Editing a nanobody against a bacterial cupin domain-containing protein

The target is a bacterial cupin domain-containing protein with this sequence: MIDHEENIKSIELRGDSLKNIKKQILIGPKDGFNGYMRMFTIGENGYTPYHTHDWYHVNYVTEGKGILRLGETENKLEKGSIAYVSPGMKHQFINTGKGDLKLLCLVPEKGDSY

The starting nanobody, numbered sequentially along its chain, is: QVQLVETGGGLVQPGGSLRLSCTASGFLSDDDYVTWYRQAPGKQRELVAVILIGDGHANYTDSVRGRFTISRDNTKNMVYLQMNSLKPEDTAVYYCNVVGKNSWGQGTQVTVSS

The two are predicted to dock like this:
């Protein structure tokens, strides 16, 4: 399988603990991948929940600037930033720049709950 | 290393205003973000606002948007949090931090009580 992110539909996420997030499922189990490769587009003033879950995710920032909160630490995000968020680690992605913060998010199959 | 000291807290009636100051001892570059957090008794530390030192671009959590303004004075190595229309729910210890430095100070107490 080969495709382009422009051909994948975005889903707007809604909730009280998040803001201005669109998700694309780029690759998943239908393609034979043992998990999900997702793109998150966090618009200006946007953020993910400050939360925990019992699965990991792997992130790669493709565009924009922001902050990753990991427990009690704050960490700069920019194009090329990588992160591994272990199960149970409290975390939040925050867009602090102008324009979109875009990041890949790889999760196991149980991790596509949002 | 950058050391940060929070000042300007106090007791204020609902609807009142306070201005918090974050004084940096050390160099802040144009690429640095300064954040304000708050922590109420028995609650987790909550992000309030963030500013990019270079251009003053700011972001806010929804509970304070339109009421609080983060700003900076680079000539004094200071970042401010102007808090207007204060509510009892804003009662907390307020902390500032430089993203990536993770050097938390003692904070400054804000109490909003009728």
């Amino acid at each position: 399988m080969i495709d382009h992110e422009e051909n994948i539909k975005s889903i707007e996420l809604r909730g009280d603990s998040l803001k201005n997030i669109k998700k694309q499922i780029l690759i998943g189990p239908k393609d034979g991948f043992n998990g999900y490769m997702r793109m998150f587009t966090i618009g200006e003033n946007g953020y993910t929940p400050y939360h925990t879950h019992d699965w990991y995710h792997v992130n790669y920032v493709t565009e924009g600037k922001g902050i990753l909160r990991l427990g009690e630490t704050e960490n700069k995000l920019e194009k090329g930033s990588i992160a591994y968020v272990s199960p149970g680690m409290k975390h939040q992605f925050i867009n602090t720049g102008k324009g979109d913060l875009k990041l890949l998010c790889l999760v196991p199959e149980k991790g596509d709950s949002y | 290393q950058v050391q940060l000291v929070e000042t300007g807290g106090g007791l204020v009636q609902p609807g009142g205003s306070l201005r918090l100051s974050c004084t940096a001892s050390g160099f802040l570059s144009d690429d640095d973000y300064v954040t304000w957090y708050r922590q109420a008794p028995g609650k987790q530390r909550e992000l309030v606002a963030v500013i990019l030192i270079g251009d003053g671009h700011a972001n806010y959590t929804d509970s304070v948007r339109g009421r609080f303004t983060i700003s900076r004075d680079n000539t004094k190595n200071m970042v401010y949090l102007q808090m207007n229309s204060l509510k009892p729910e804003d009662t907390a210890v307020y902390y500032c931090n430089v993203v990536g430095k993770n050097s938390w100070g003692q904070g400054t107490q804000v109490t909003v009580s009728s």

All structures and binding changes here are computed by a model that judges predicted interfaces, and none is measured.

The first design edits the nanobody from T to R at position 35 in CDR1 and N to Y at position 97 in CDR3. It is predicted to bind much worse than the starting design, which remains the current lead. Both original side chains hydrogen-bond to the target's E74. Arginine might seem a good partner for a glutamate, but the variant cannot be placed reliably on the target, perhaps because two bulky residues crowd a space suited to small ones.

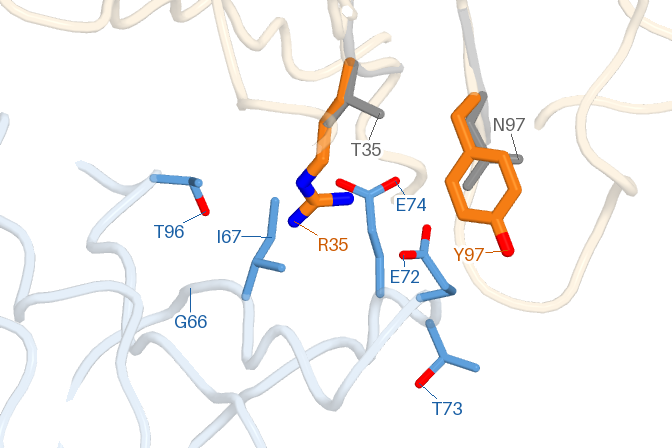
T to R at 35 and N to Y at 97, laid onto the earlier pose near target I67 and E74, with old side chains gray, new ones orange and target residues blue. Each close-up shows one of several predicted models, with close polar atoms joined by dashes; only those that persist from model to model count as bonds in the text.

Next come V to K at position 99 and N to G at position 102, both in CDR3. The result is a large predicted loss. In the current lead, V99 rests against target I67, E74, N75 and K76, while N102 touches target T73 and hydrogen-bonds to the E74 backbone. The variant's pose is uncertain. Lysine may bring a positive charge too near target K76, and glycine has no side chain to replace asparagine's contacts.

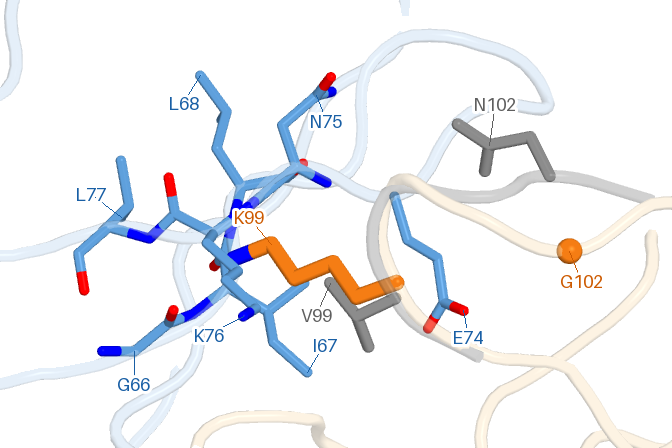
V to K at 99 and N to G at 102, laid onto the earlier pose near target I67, E74 and K76.

With V to H at position 99 and N to Y at position 102, the predicted effect is strongly negative. No dependable pose emerges. The two rings may fit poorly where smaller side chains lie against the target's E74 strand, though their effects cannot be separated.

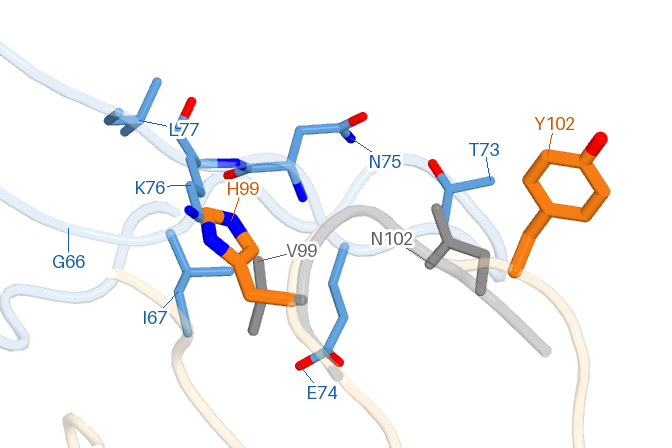
V to H at 99 and N to Y at 102, laid onto the earlier pose near target T73, E74 and K76.

On its own, V to T at position 99 is predicted to be very harmful. Threonine has nearly valine's shape, with a hydroxyl replacing a methyl, yet the model can no longer settle on a pose. This suggests that the patch around target I67 and K76 needs a nonpolar partner, and that shape alone is not enough.

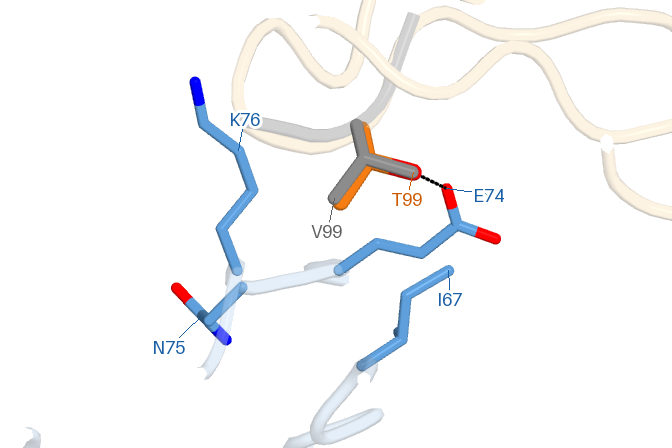
V to T at 99, with target I67, E74, N75 and K76.

A design with N to S at position 59 in CDR2 and G to S at position 100 in CDR3 is predicted to bind worse. The lead's N59 touches target N45 and hydrogen-bonds to the N95 backbone, and its G100 forms a backbone-to-backbone hydrogen bond with target E74. The new arrangement is unclear. Serine may be too short at 59, or may constrain the backbone at 100.

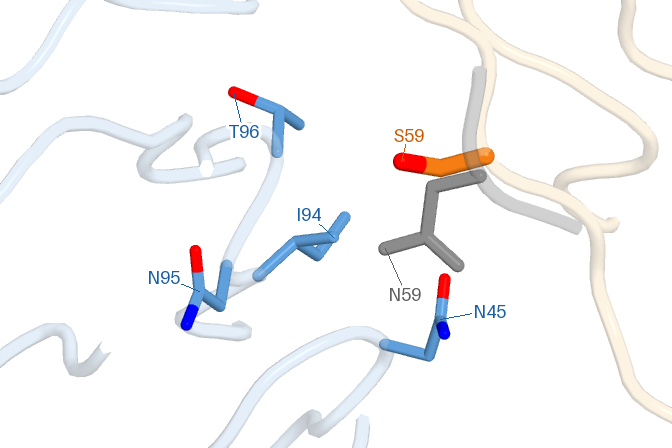
N to S at 59, with target N45, I94, N95 and T96.

Pairing Y to F at position 33 in CDR1 with G to Y at position 100 gives a large predicted loss. The lead's Y33 lies against target T96 and hydrogen-bonds to it, a bond phenylalanine cannot make. Tyrosine at 100 adds bulk where the two backbones meet. Either could matter, and there is no trustworthy pose to decide between them.

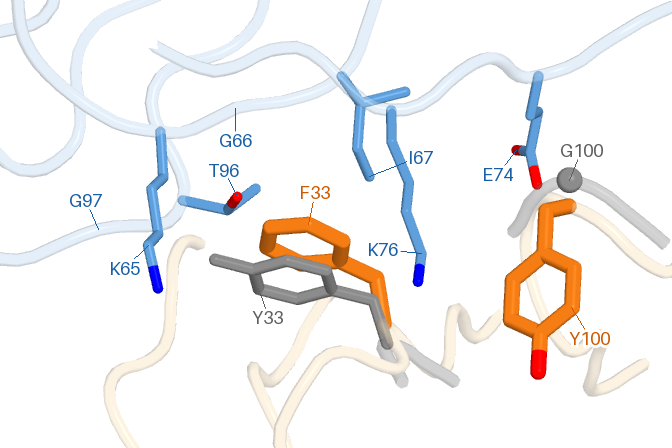
Y to F at 33 and G to Y at 100, with target E74, K76 and T96.

Two CDR2 edits, D to S at position 55 and N to D at position 59, are together predicted to be very harmful. The lead's D55 only grazes target K98. Aspartate at 59 lacks the amide that probably donates asparagine's hydrogen bond to the target's N95 backbone. That is a possible cause, although the variant's placement is unresolved.

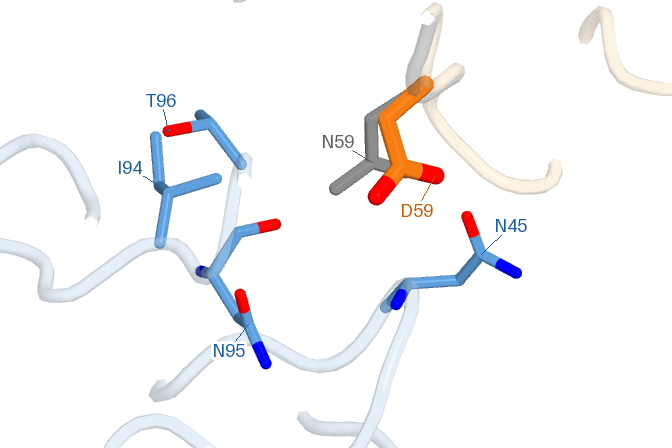
N to D at 59, laid onto the earlier pose near target N45 and N95.

The next design combines Y to F at position 33 with V to I at position 99, and the predicted effect is negative. These conservative edits remove the hydroxyl that bonds to target T96 and enlarge the side chain facing target I67 and K76. The pose again becomes unreliable, and neither edit can be singled out.

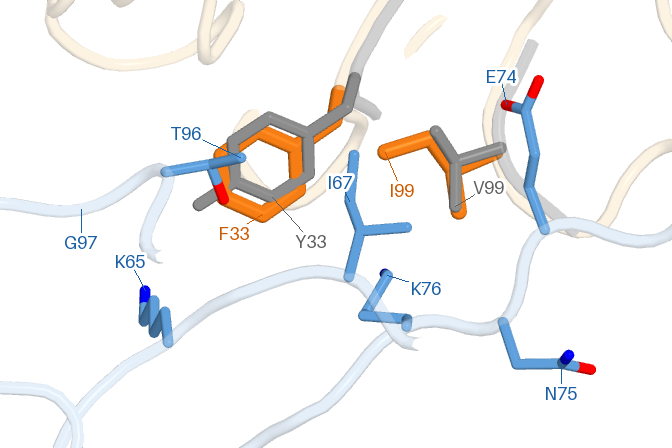
V to I at 99 and Y to F at 33, with target I67, K76 and T96.

Editing T to N at position 35 and V to Y at position 50 in CDR2 yields a design predicted to bind far worse. The lead's T35 meets target E74, and its V50 sits against target T96. Both replacements are larger and might hold the surfaces apart, but the model offers no firm pose to confirm this.

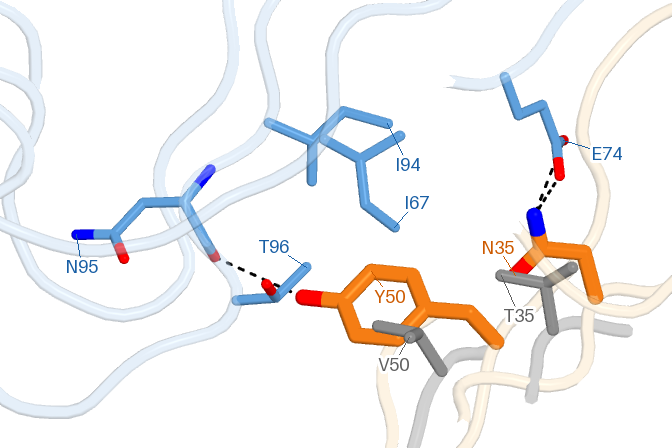
V to Y at 50 and T to N at 35, with target E74, I94 and T96.

Made alone, T to N at position 35 also brings a large predicted loss, so it could account for the previous result by itself. Asparagine can donate a hydrogen bond, yet no convincing pose survives. Threonine's compact, branched shape probably matters alongside its bond to target E74.

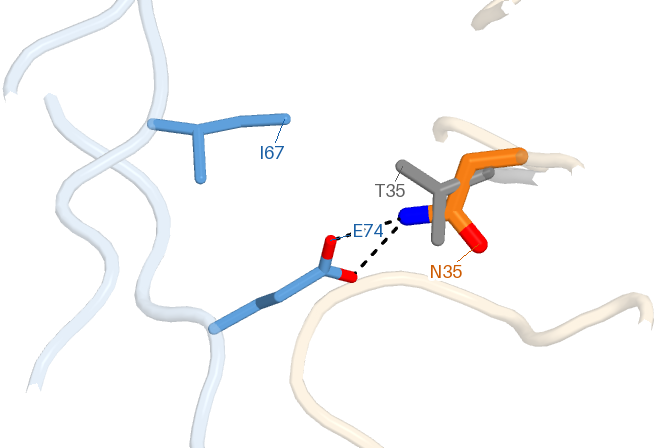
T to N at 35, with target I67 and E74.

The single edit V to D at position 99 is predicted to be very harmful. A salt bridge to target K76 might seem possible, but aspartate would also sit by the acidic E74 and the hydrophobic I67. The pose is uncertain, and as with threonine, the loss of a nonpolar contact is a likely reason.

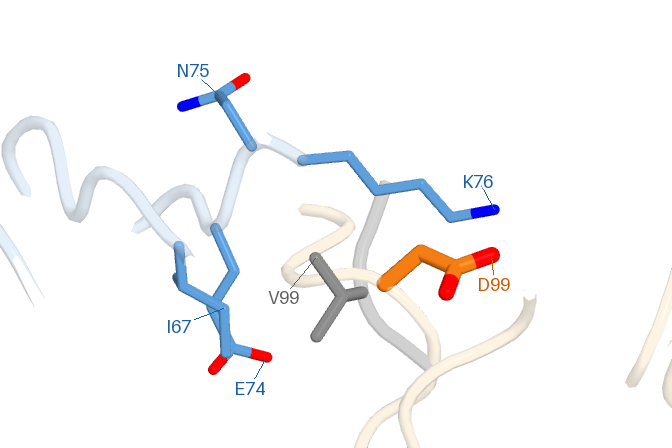
V to D at 99, laid onto the earlier pose near target I67, E74 and K76.

For D to S at position 31 in CDR1 with N to L at position 102, the predicted effect is strongly negative. The lead's D31 bonds to target K76 through its backbone, which serine could still do, but the edit removes a negative charge near that lysine. Leucine cannot reproduce N102's hydrogen bond to the target's E74 backbone. With no stable pose, the cause stays open.

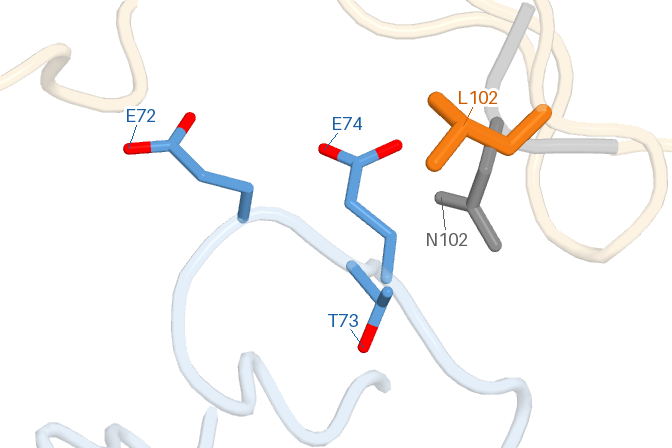
N to L at 102, with target E72, T73 and E74.

The edit Y to M at position 33 is predicted to be helpful, and this design becomes the current lead. Tyrosine's contact and hydrogen bond with target T96 give way to methionine lying against target K76, with target I67 also within reach. A flexible, nonpolar side chain plausibly fits the hydrocarbon parts of these residues better than a rigid ring does, enough to outweigh a lost hydrogen bond.

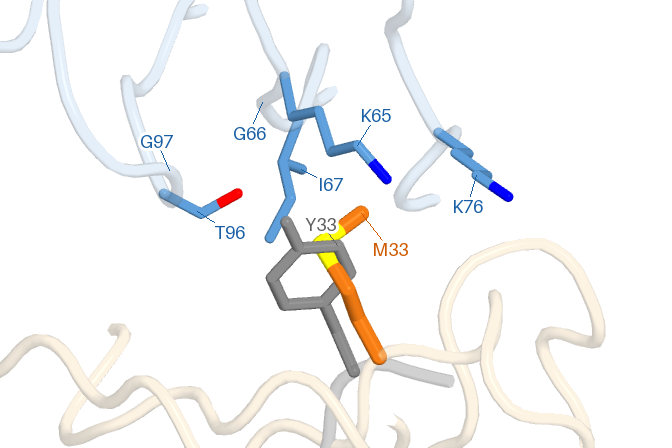
Y to M at 33, with target I67, K76 and T96.

Adding D to E at position 32 in CDR1 and N to Y at position 59 gives a predicted gain, and both edits join the current lead. In the M33 design, N59 only brushes the target, whereas tyrosine spreads across target N45, I94 and T96. Position 32 has no consistent contact before or after, so the ring is the likelier contributor, though it is not tested alone.

The surrounding interface shifts too. Nanobody D31 gains a salt bridge with target K76, V50 reaches target I67, and H57 bonds to the target's G97 backbone. Meanwhile, nanobody Y37 no longer rests on target R69, L47 leaves target I94, and N97 loses its bond to target E74.

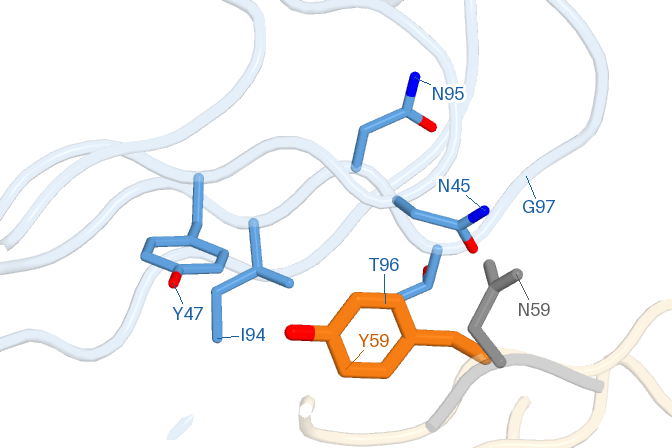
N to Y at 59, with target N45, I94 and T96.

With D to Y at position 31 and M to N at position 33, the nanobody is predicted to bind much worse. The edits remove the charge that pairs with target K76 and put a polar amide where methionine covers target I67 and K76. No reliable pose remains, plausibly because both kinds of support for that lysine go at once.

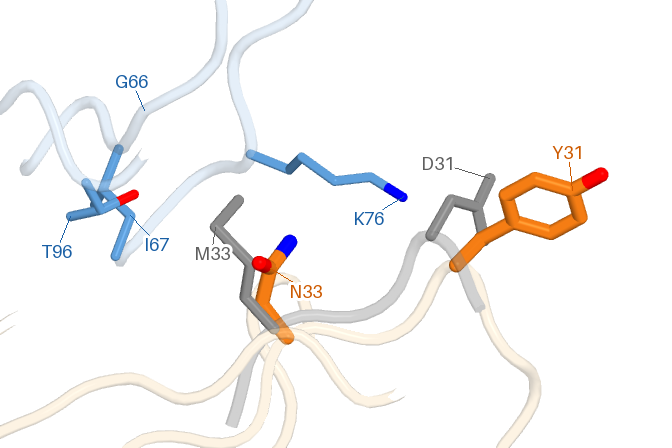
M to N at 33 and D to Y at 31, with target I67 and K76.

A design carrying D to Y at position 55 and G to D at position 100 shows a large predicted loss. In the current lead, D55 forms a salt bridge with target K98, which tyrosine cannot keep. Aspartate at 100 may be repelled by target E74, whose backbone the glycine bonds to. The pose is unresolved, so both explanations are tentative.

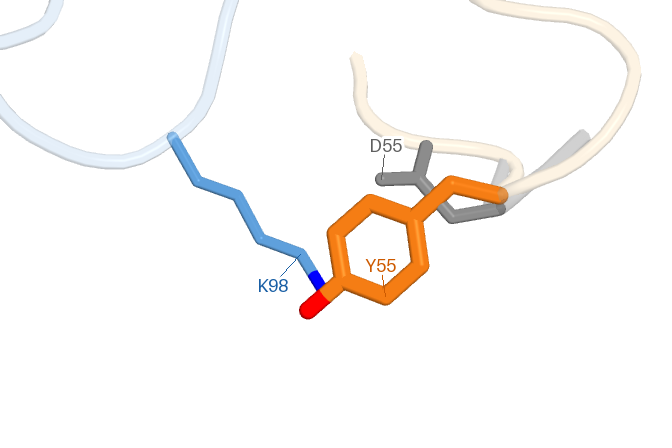
D to Y at 55, laid onto the earlier pose near target K98.

The edit I to L at position 53 in CDR2 is predicted to be harmless but no improvement, and the current lead keeps isoleucine. Neither residue holds a lasting contact with the target, which fits the neutral result. Elsewhere, nanobody L52 gains a contact with target T96, while D31 loses its salt bridge to target K76.

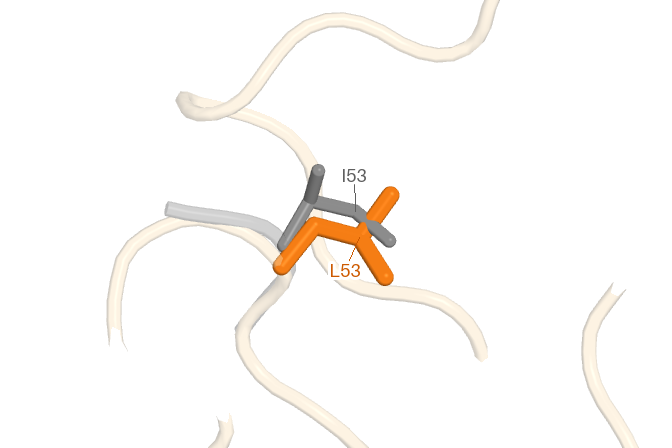
I to L at 53, with no target residue close enough to be drawn.

Together, L to N at position 52 in CDR2 and N to T at position 102 are predicted to bind better, and both enter the current lead. Leucine leans on target K65, whereas asparagine hydrogen-bonds to the target's T96 backbone. Threonine at 102 gives up the contacts with target T73 and E74, so those are evidently dispensable here. The new bond may explain the gain, but the credit belongs to the pair.

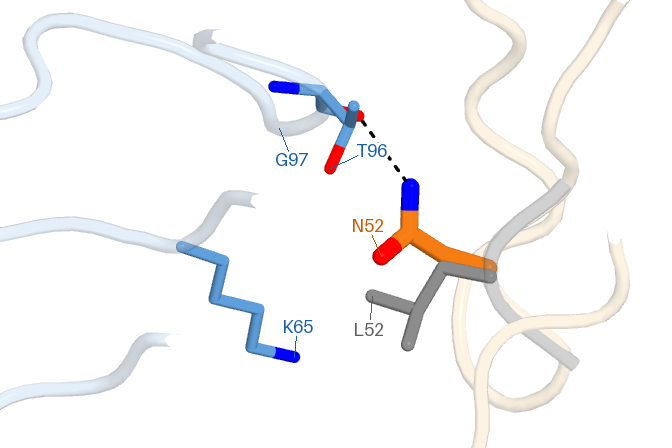
L to N at 52, with target K65, T96 and G97.

Restoring the starting residues with M to Y at position 33 and Y to N at position 59 is predicted to be very harmful. Y33 bonds to target T96 again and still touches K76, but loses I67. N59 bonds to the target's N95 backbone but leaves I94 and T96. Nanobody T35 and Y37 regain bonds to target E74 and R69, respectively, while V50 loses target I67, and N52 and H57 lose their bonds to the target backbone. The recovered hydrogen bonds apparently do not make up for the lost nonpolar contact and CDR2 anchoring.

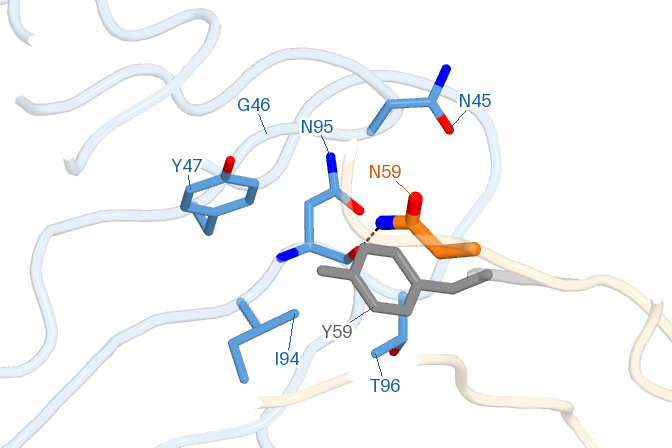
Y to N at 59, with target N45, I94, N95 and T96.

The best design overall carries D to E at position 32, Y to M at 33, L to N at 52, N to Y at 59 and N to T at 102. It is predicted to bind far better than the start, with moderate confidence in the modelled interface. Its sequence is: QVQLVETGGGLVQPGGSLRLSCTASGFLSDDEMVTWYRQAPGKQRELVAVINIGDGHAYYTDSVRGRFTISRDNTKNMVYLQMNSLKPEDTAVYYCNVVGKTSWGQGTQVTVSS

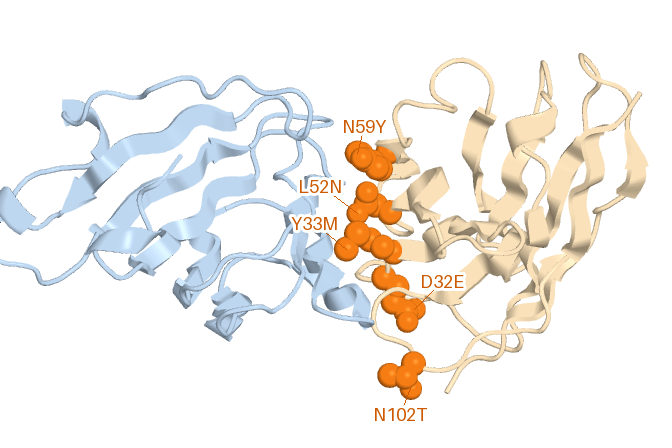
The final complex, with the target pale blue, the nanobody pale orange and the side chains that differ from the start as orange spheres.

Against this target, the predictions favor nonpolar cover for I67 and the hydrocarbon stem of K76, supplied by a flexible methionine at nanobody position 33 and compact valines at 50 and 99. They also favor an aromatic ring at 59 across target N45, I94 and T96. Polar contacts surround this core. Nanobody N52 and H57 bond to the backbone of target T96 and G97, Y37 and the G100 backbone hold target E74, and the acidic D31 and D62 pair with target K76 and K19. Several of these residues are never edited alone, so their importance is inferred from the modelled contacts.

The clearest things to avoid, according to the predictions, are a polar or charged residue at 99 and asparagine in place of threonine at 35. Adding a side chain at 100 or removing the acid at 31 or 55 also looks risky, though that evidence comes only from paired edits. Overall, the predictions favor close nonpolar fit supported by well-placed hydrogen bonds, and disfavor giving up that fit to gain polar contacts.